User: The target is YxaF, a putative HTH-type transcriptional regulator from Alphaproteobacteria, and the binder is a 65-residue minibinder.

Target sequence: MSSNENRDKLIRTASRLFRSKGYDGVGLKEILAAADLPKGSLYYHFPGGKVELADAATRWAGDWVARMLGQCFETAMCFEEGGVKTCETLAANAEHHNSVPACPVVSILQAAPSEPALRKTAEDIHNTWTAGLVRQAERFGVPDPHAAALSLHMRLQGAWILAYAQQSGAPFHQLAAELRKATAG

Starting design: ESEKELIEFAKSLAKFYLKQELDKVKAANGGSVSDAQLKRAIKITLFHVGPVIDFNLHFYGDDDQ

Computed backbone of the complex, before any changes:
């Protein structure tokens, strides 16, 4: 496996474990064992250790969420429908896997008070997601696009927290239903 | 995740998105769907299935290599 493949494998493996167990619940030994890679490979790619790996892993997962959001809005007929498609994508994956991983940002949030780099990681990712939603709200001509984008973002995050706690896509289905009602009137 | 599981997931997504798109068209068109509207709904459905599978593989996927 090439050097770039090893780095990518560490990132994907770490992201998955952090999202299932939380940052503090996962050690480097567990990540290396799951990736089937030696300790030297980890410190070669991430000299800053666990914090540096968590930053890269969380940004990688956050980018996939951002891409999914963009695609859900691509064929939407209105801003609310973009939200519906996002909820339905998250619910479909939850049902397919019979599990719900934590939001990438939530997976590192308990570490943010003691790890300034991870606080910045969390802030940067949420800002990226909100900015994308602002652009969609503007594209659809929604009044007060920043408020609409922030409201949807907060509701999506709330649904995700509940889905994670329940290990069920049901909170995503509930939010989708609420968003559909907003378009019916 | 096996090839069979992914194929069944893709089929489920296609059924779900196509029904959703057709229900919107029927609601707007008095319960009927033209050939052009059906083709558009199919295009929208196919546009979503691939990227949803892609998100699934990268966000939920196990590294077993």
């Amino acid at each position: 496996m090439s050097s770039n493949e090893n780095r990518d494998k560490l990132i994907r493996t770490a992201s998955r474990l952090f999202r299932s167990k939380g940052y503090d619940g996962v050690g480097l030994k567990e990540i290396l064992a799951a990736a089937d890679l030696p300790k030297g490979s980890l410190y070669y790619h991430f000299p800053g250790g666990k914090v540096e790996l968590a930053d890269a892993a969380t940004r990688w997962a956050g980018d996939w969420v951002a891409r999914m959001l963009g695609q859900c809005f691509e064929t939407a007929m209105c801003f609310e429908e973009g939200g519906v498609k996002t909820c339905e994508t998250l619910a479909a994956n939850a049902e397919h896997h019979n599990s719900v991983p934590a939001c990438p940002v939530v997976s590192i949030l308990q570490a943010a008070p003691s790890e300034p780099a991870l606080r910045k990681t969390a802030e940067d990712i949420h800002n990226t997601w909100t900015a994308g939603l602002v652009r969609q709200a503007e594209r659809f001509g929604v009044p007060d696009p920043h408020a609409a984008a922030l409201s949807l973002h907060m509701r999506l995050q709330g649904a995700w927290i509940l889905a994670y706690a329940q290990q069920s896509g049901a909170p995503f289905h509930q939010l989708a239903a609420e968003l559909r009602k907003a378009t019916a009137g | 995740e096996s090839e069979k599981e992914l194929i069944e997931f893709a089929k489920s997504l296609a059924k779900f998105y196509l029904k959703q798109e057709l229900d919107k068209v029927k609601a707007a068109n008095g319960g009927s769907v033209s050939d052009a509207q059906l083709k558009r709904a199919i295009k929208i459905t196919l546009f979503h299935v691939g990227p949803v599978i892609d998100f699934n593989l990268h966000f939920y996927g196990d590294d077993d290599q």

How does this design sit on the target?

Advisor: All structures and binding effects here come from computation, not measurement. The binder's second helix lies along the target, with F55 against target W64, V65, M68 and L90, and F59 among residues including A61, P104 and W160. Its first helix rests on target E88, A92, N93 and H96, and binder E21 and K24 form salt bridges with target K85 and E81. Each variant is compared with the parent, the best design so far.

User: Binder N56, in the second helix, hydrogen-bonds to target H97. What does N to Y at position 56 do?

Advisor: Predicted binding is improved, and this variant becomes the parent. Y56 keeps the hydrogen bond and packs against target N93, H96 and H97. An aromatic ring can suit histidine neighbours, though the contacts alone cannot show that the ring causes the gain.

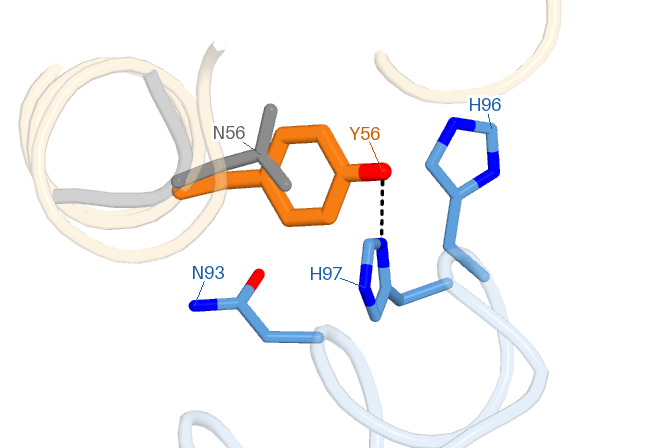
N to Y at position 56 near target N93, H96 and H97, with the old side chain gray, the new one orange and target residues blue. The close-ups each come from a single predicted structure, whose polar contacts are dashed; the text counts only contacts that most of the models share.

User: A turn earlier, V52 packs on target T89. What about V to T at position 52?

Advisor: The modelled interface improves, so the replacement is carried forward. T52 still packs on T89, and binder H48 gains packing against target T75. Threonine keeps valine's compact, branched shape and adds a hydroxyl, which may suit a polar neighbour.

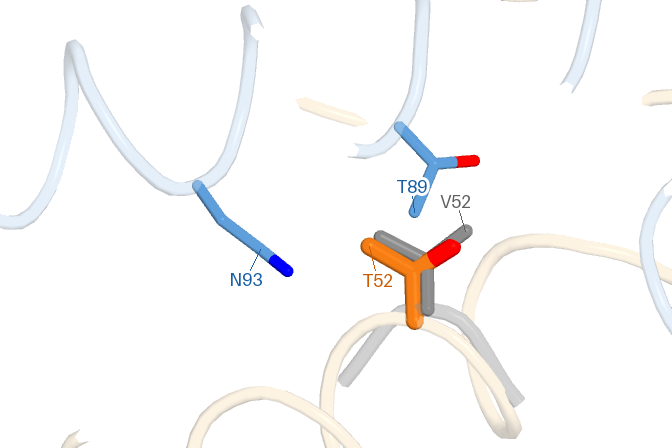
V to T at position 52, beside target T89 and N93.

User: H58 lies against target W64. How does H to F at position 58 fare?

Advisor: Predicted binding is unchanged, and H58 stays. F58 touches target W60 and A61 as well as W64, but binder Y56 loses its hydrogen bond to H97 and binder D62 its salt bridge with R16. Gains and losses may cancel.

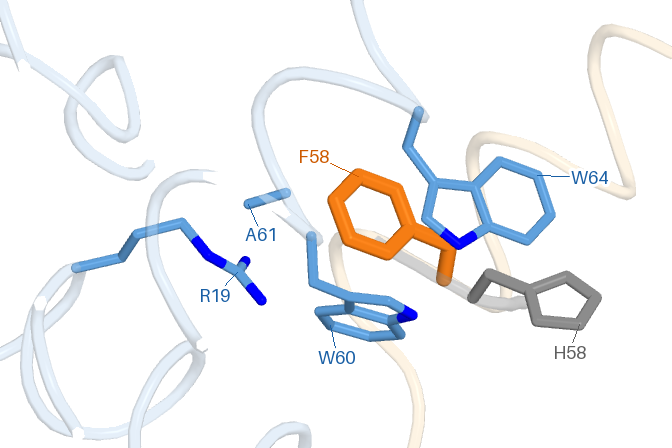
H to F at position 58, with target R19, W60, A61 and W64.

User: K43, in the second helix, has no lasting contact with the target. And K to R at position 43?

Advisor: Predicted affinity is about the same, so the parent stands. Arginine keeps the charge and finds no steady partner either.

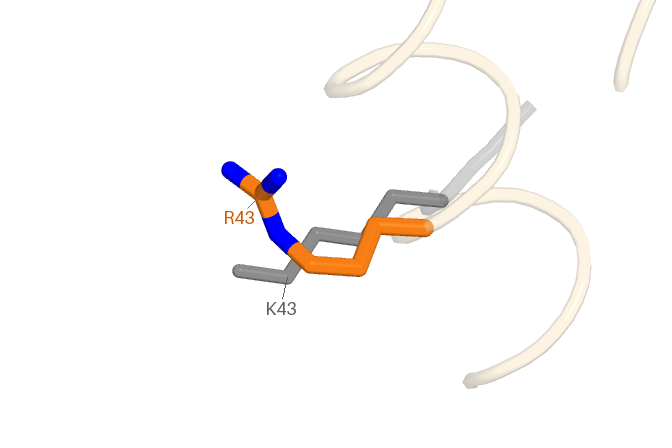
K to R at position 43, with no target residue near enough to draw.

User: P51 sits within that helix, against target Q71. What follows from P to V at position 51?

Advisor: Predicted binding is stronger, making this the new parent. V51 also packs on Q71. Binder F47 now reaches Q71, Y17 meets target E88, and H48 hydrogen-bonds to the backbone of target K85, while some contacts with C72, T89 and N93 disappear. Proline lacks the amide hydrogen that a helix uses for bonding, so removing it may let the helix settle better.

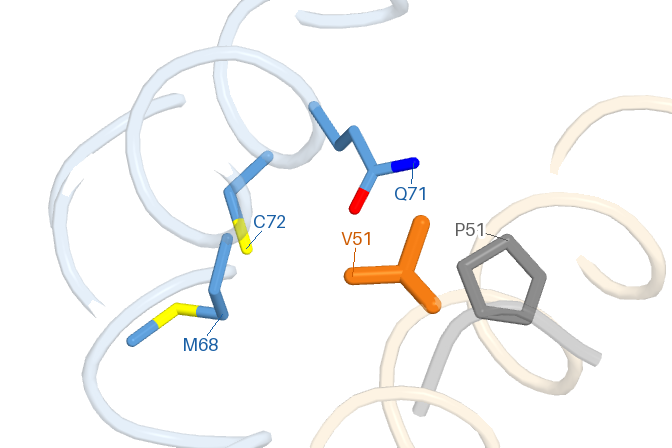
P to V at position 51, near target M68, Q71 and C72.

User: R40 only grazes target M77. Does R to K at position 40 matter?

Advisor: It leaves predicted binding much as it was and is not kept. Lysine is just as peripheral. Binder D63 gains contacts with target K9, R12 and T13, to no evident benefit.

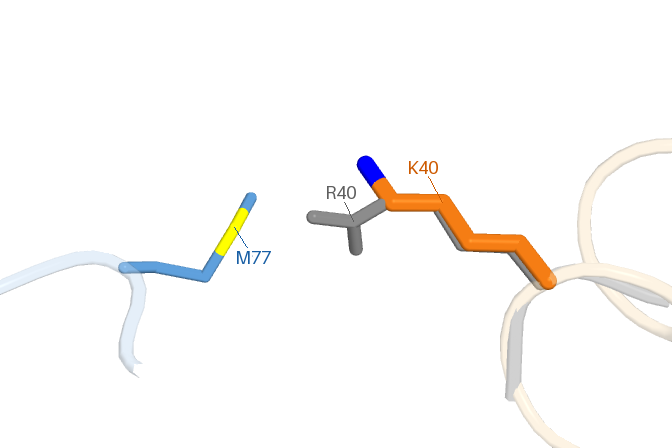
R to K at position 40, beside target M77.

User: In the first helix, E5 brushes target H96. What about E to R at position 5?

Advisor: The modelled interface holds level, and E5 remains. R5 packs on H96 and hydrogen-bonds to its backbone, but fixing a flexible side chain at the rim may cost as much as it returns.

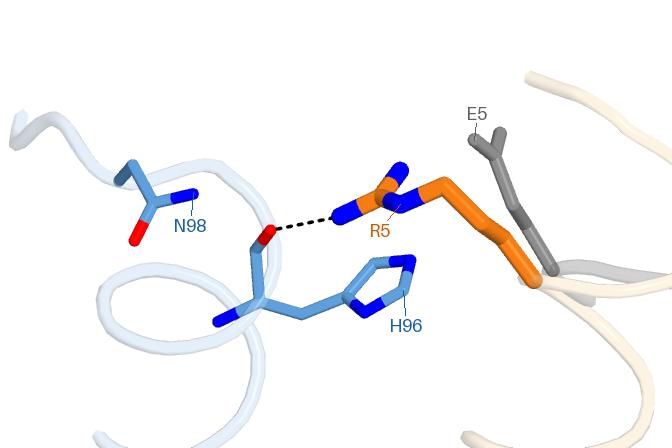
E to R at position 5, with target H96 and N98.

User: Y56 covers target N93, H96 and H97 and hydrogen-bonds to H97. What happens with Y to S at position 56?

Advisor: Predicted affinity holds steady, and the parent keeps tyrosine. S56 hydrogen-bonds to N93 and H97, while binder F55 gains packing on target T89 and L90. The ring is therefore dispensable here. Both residues offer a hydroxyl, but asparagine also bonded to H97, so the earlier gain is not fully explained.

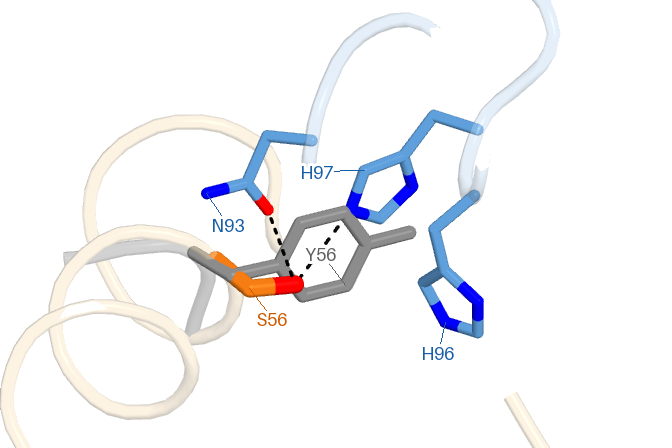
Y to S at position 56, facing target N93, H96 and H97.

User: F9, in the first helix, rests on target A92 and H96. How does F to L at position 9 do?

Advisor: Predicted binding is weaker, so F9 stays. L9 touches H96 but not A92, and binder E1 loses its hold on H96. A broad, flat ring probably spans this patch better than leucine can.

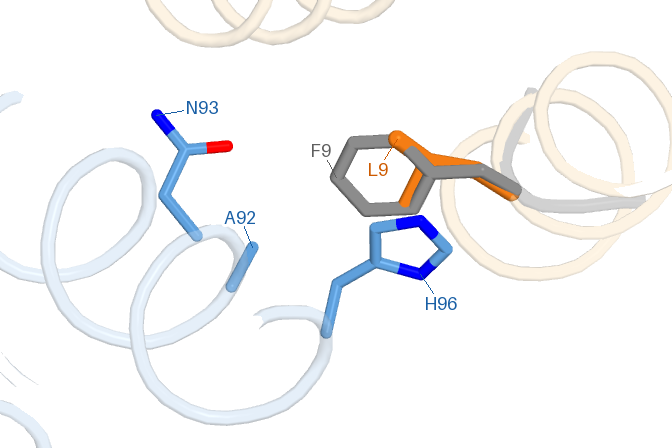
F to L at position 9, near target A92, N93 and H96.

User: Y60, late in the second helix, packs on target N93, H97 and P101. And Y to I at position 60?

Advisor: Predicted binding is unchanged, as is the parent. I60 reaches the same residues, suggesting that this contact needs no ring.

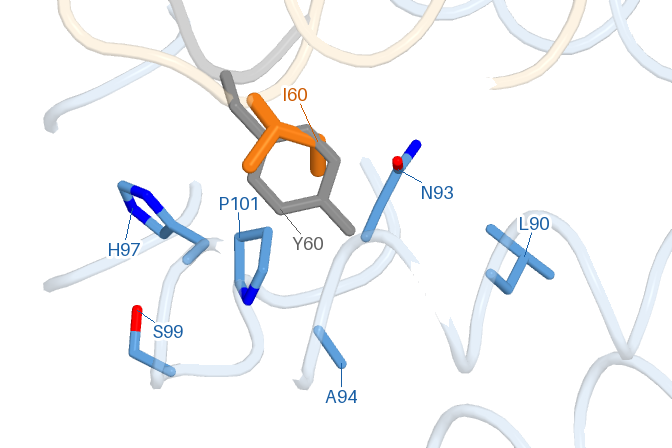
Y to I at position 60, with target N93, H97 and P101.

User: D62, in the tail, has only slight contact with target R16. What does D to E at position 62 bring?

Advisor: No real shift in predicted affinity, so it is set aside. Despite its longer reach, glutamate also just skims R16, perhaps because the tail is mobile.

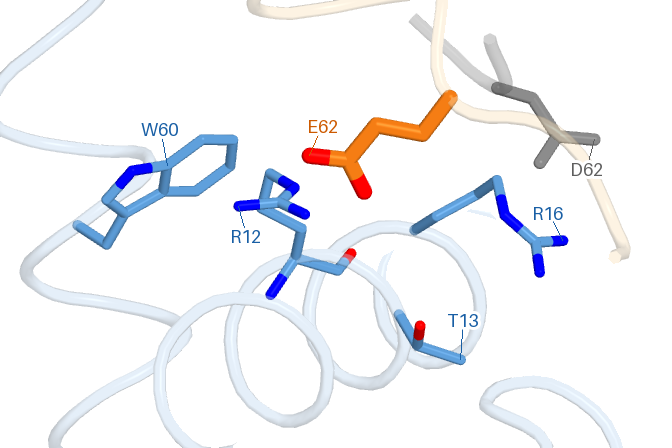
D to E at position 62, near target R12, T13, R16 and W60.

User: D54 packs on target W64. What about D to E at position 54?

Advisor: The modelled interface is about as good, and D54 is retained. E54 leans on the same tryptophan with the same charge, so the extra length seems to add little.

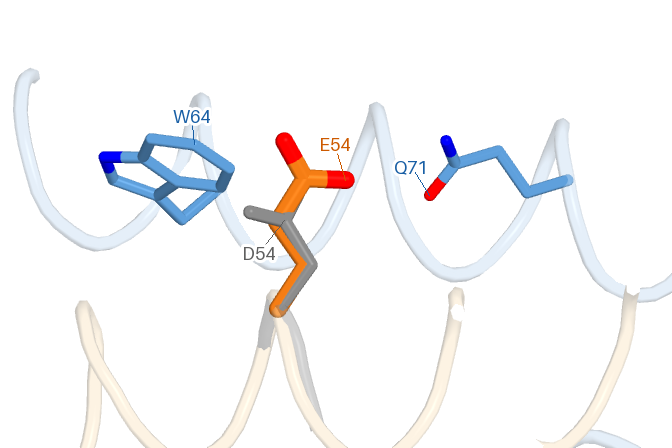
D to E at position 54, beside target W64 and Q71.

User: Back at Y60, against target N93, H97 and P101, how does Y to T at position 60 fare?

Advisor: Predicted binding stays level, and tyrosine remains. T60 keeps that packing and hydrogen-bonds to N93 and, through the backbone, to H97. The site appears to accept aromatic, aliphatic and small polar residues.

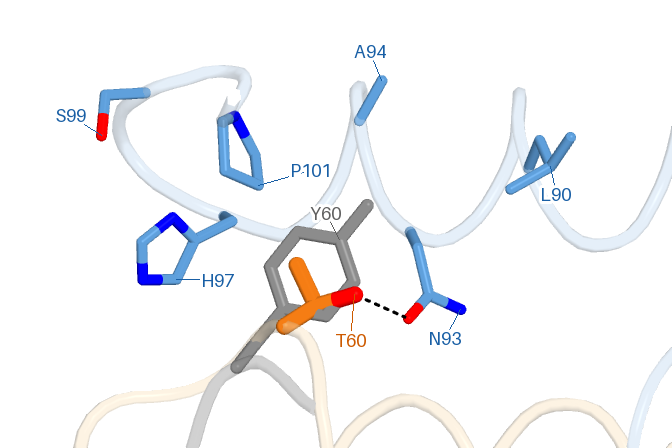
Y to T at position 60, with target N93, H97 and P101.

User: F16, in the first helix, lies on target E88. What follows from F to M at position 16?

Advisor: The replacement is expected neither to help nor to hurt, and is dropped. M16 only grazes target A92, and binder Y17 and H48 also lose their packing on E88. That packing may contribute little.

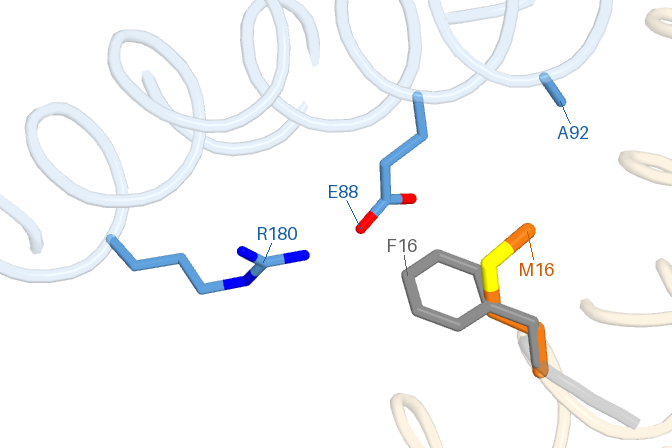
F to M at position 16, near target E88, A92 and R180.

User: F9 packs on target A92 and H96. What does F to W at position 9 do?

Advisor: Predicted affinity is similar, so the parent stands. Unlike leucine, W9 keeps both partners, which fits a preference for an aromatic ring with no reward for extra size.

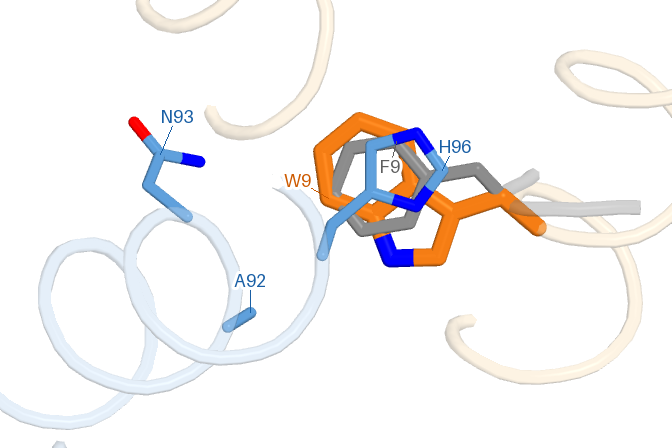
F to W at position 9, against target A92, N93 and H96.

User: In the parent, Q20 hydrogen-bonds to target R180. And Q to R at position 20?

Advisor: Predicted binding is essentially unchanged, and Q20 stays. R20 forms a salt bridge with target E88 but lies near the positive R180, so repulsion may offset attraction.

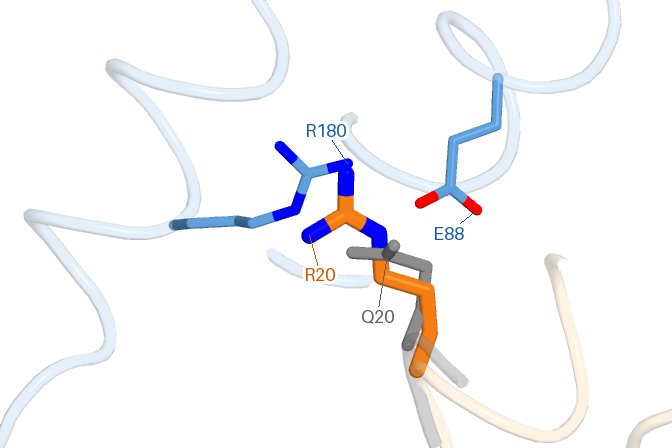
Q to R at position 20, with target E88 and R180.

User: T52 now packs on target T89 and hydrogen-bonds to it, with a backbone bond to N93. What happens with T to Q at position 52?

Advisor: The modelled interface deteriorates sharply, and threonine is kept. Q52 still packs on T89 but hydrogen-bonds to N93 and the backbone of E88 instead. Binder H48 loses its bond to the K85 backbone and its packing on E88. Losing the T89 bond is unlikely to explain this alone, since the S56 and W9 variants lose it without a predicted penalty. More plausibly, glutamine is too long for a space that fits valine or threonine.

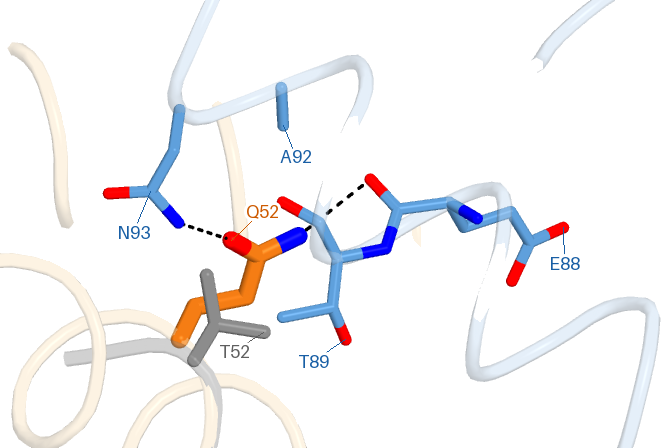
T to Q at position 52, among target E88, T89, A92 and N93.

User: G61, just past the second helix, hardly meets target R16. What about G to R at position 61?

Advisor: Predicted binding is about the same, and glycine stays. R61 is equally marginal. Binder D63 gains a salt bridge with target R12 while Y56 loses its bond to H97, with no apparent net effect.

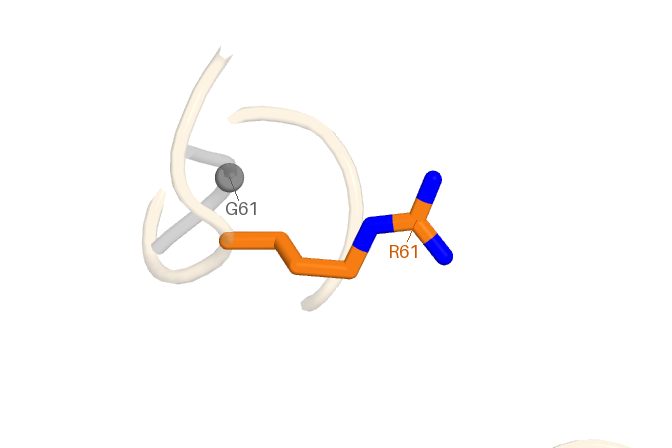
G to R at position 61, with no target residue close enough to show.

User: Which design is best overall?

Advisor: The one combining V51, T52 and Y56. Its predicted binding is far stronger than the starting design's, and its interface is modelled with confidence.

Final design: ESEKELIEFAKSLAKFYLKQELDKVKAANGGSVSDAQLKRAIKITLFHVGVTIDFYLHFYGDDDQ

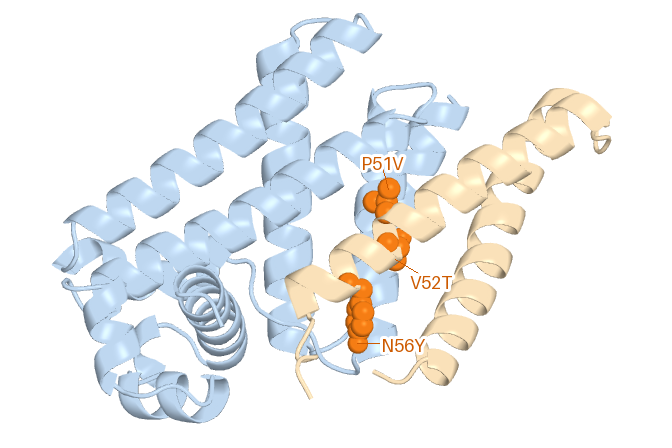
The final complex, with the target pale blue, the binder pale orange and the side chains that differ from the start as orange spheres.

User: What does this target want from a binder?

Advisor: The predictions favor a helix that lays F55 against target W64, V65 and M68, and F59 against A61, P104 and W160, although neither binder position is varied here. Along that helix they prefer valine to proline at 51, compact threonine at 52 against target T89, and tyrosine at 56 by target H97, where serine does about as well. On the first helix, they favor an aromatic residue at 9 over target A92 and H96.

Positions 16, 20, 54, 58 and 60 tolerate the replacements tried, and changes to charged side chains at the rim or in the tail bring no predicted gain. The choices to avoid are proline at 51, leucine at 9 and, above all, a long side chain like glutamine at 52.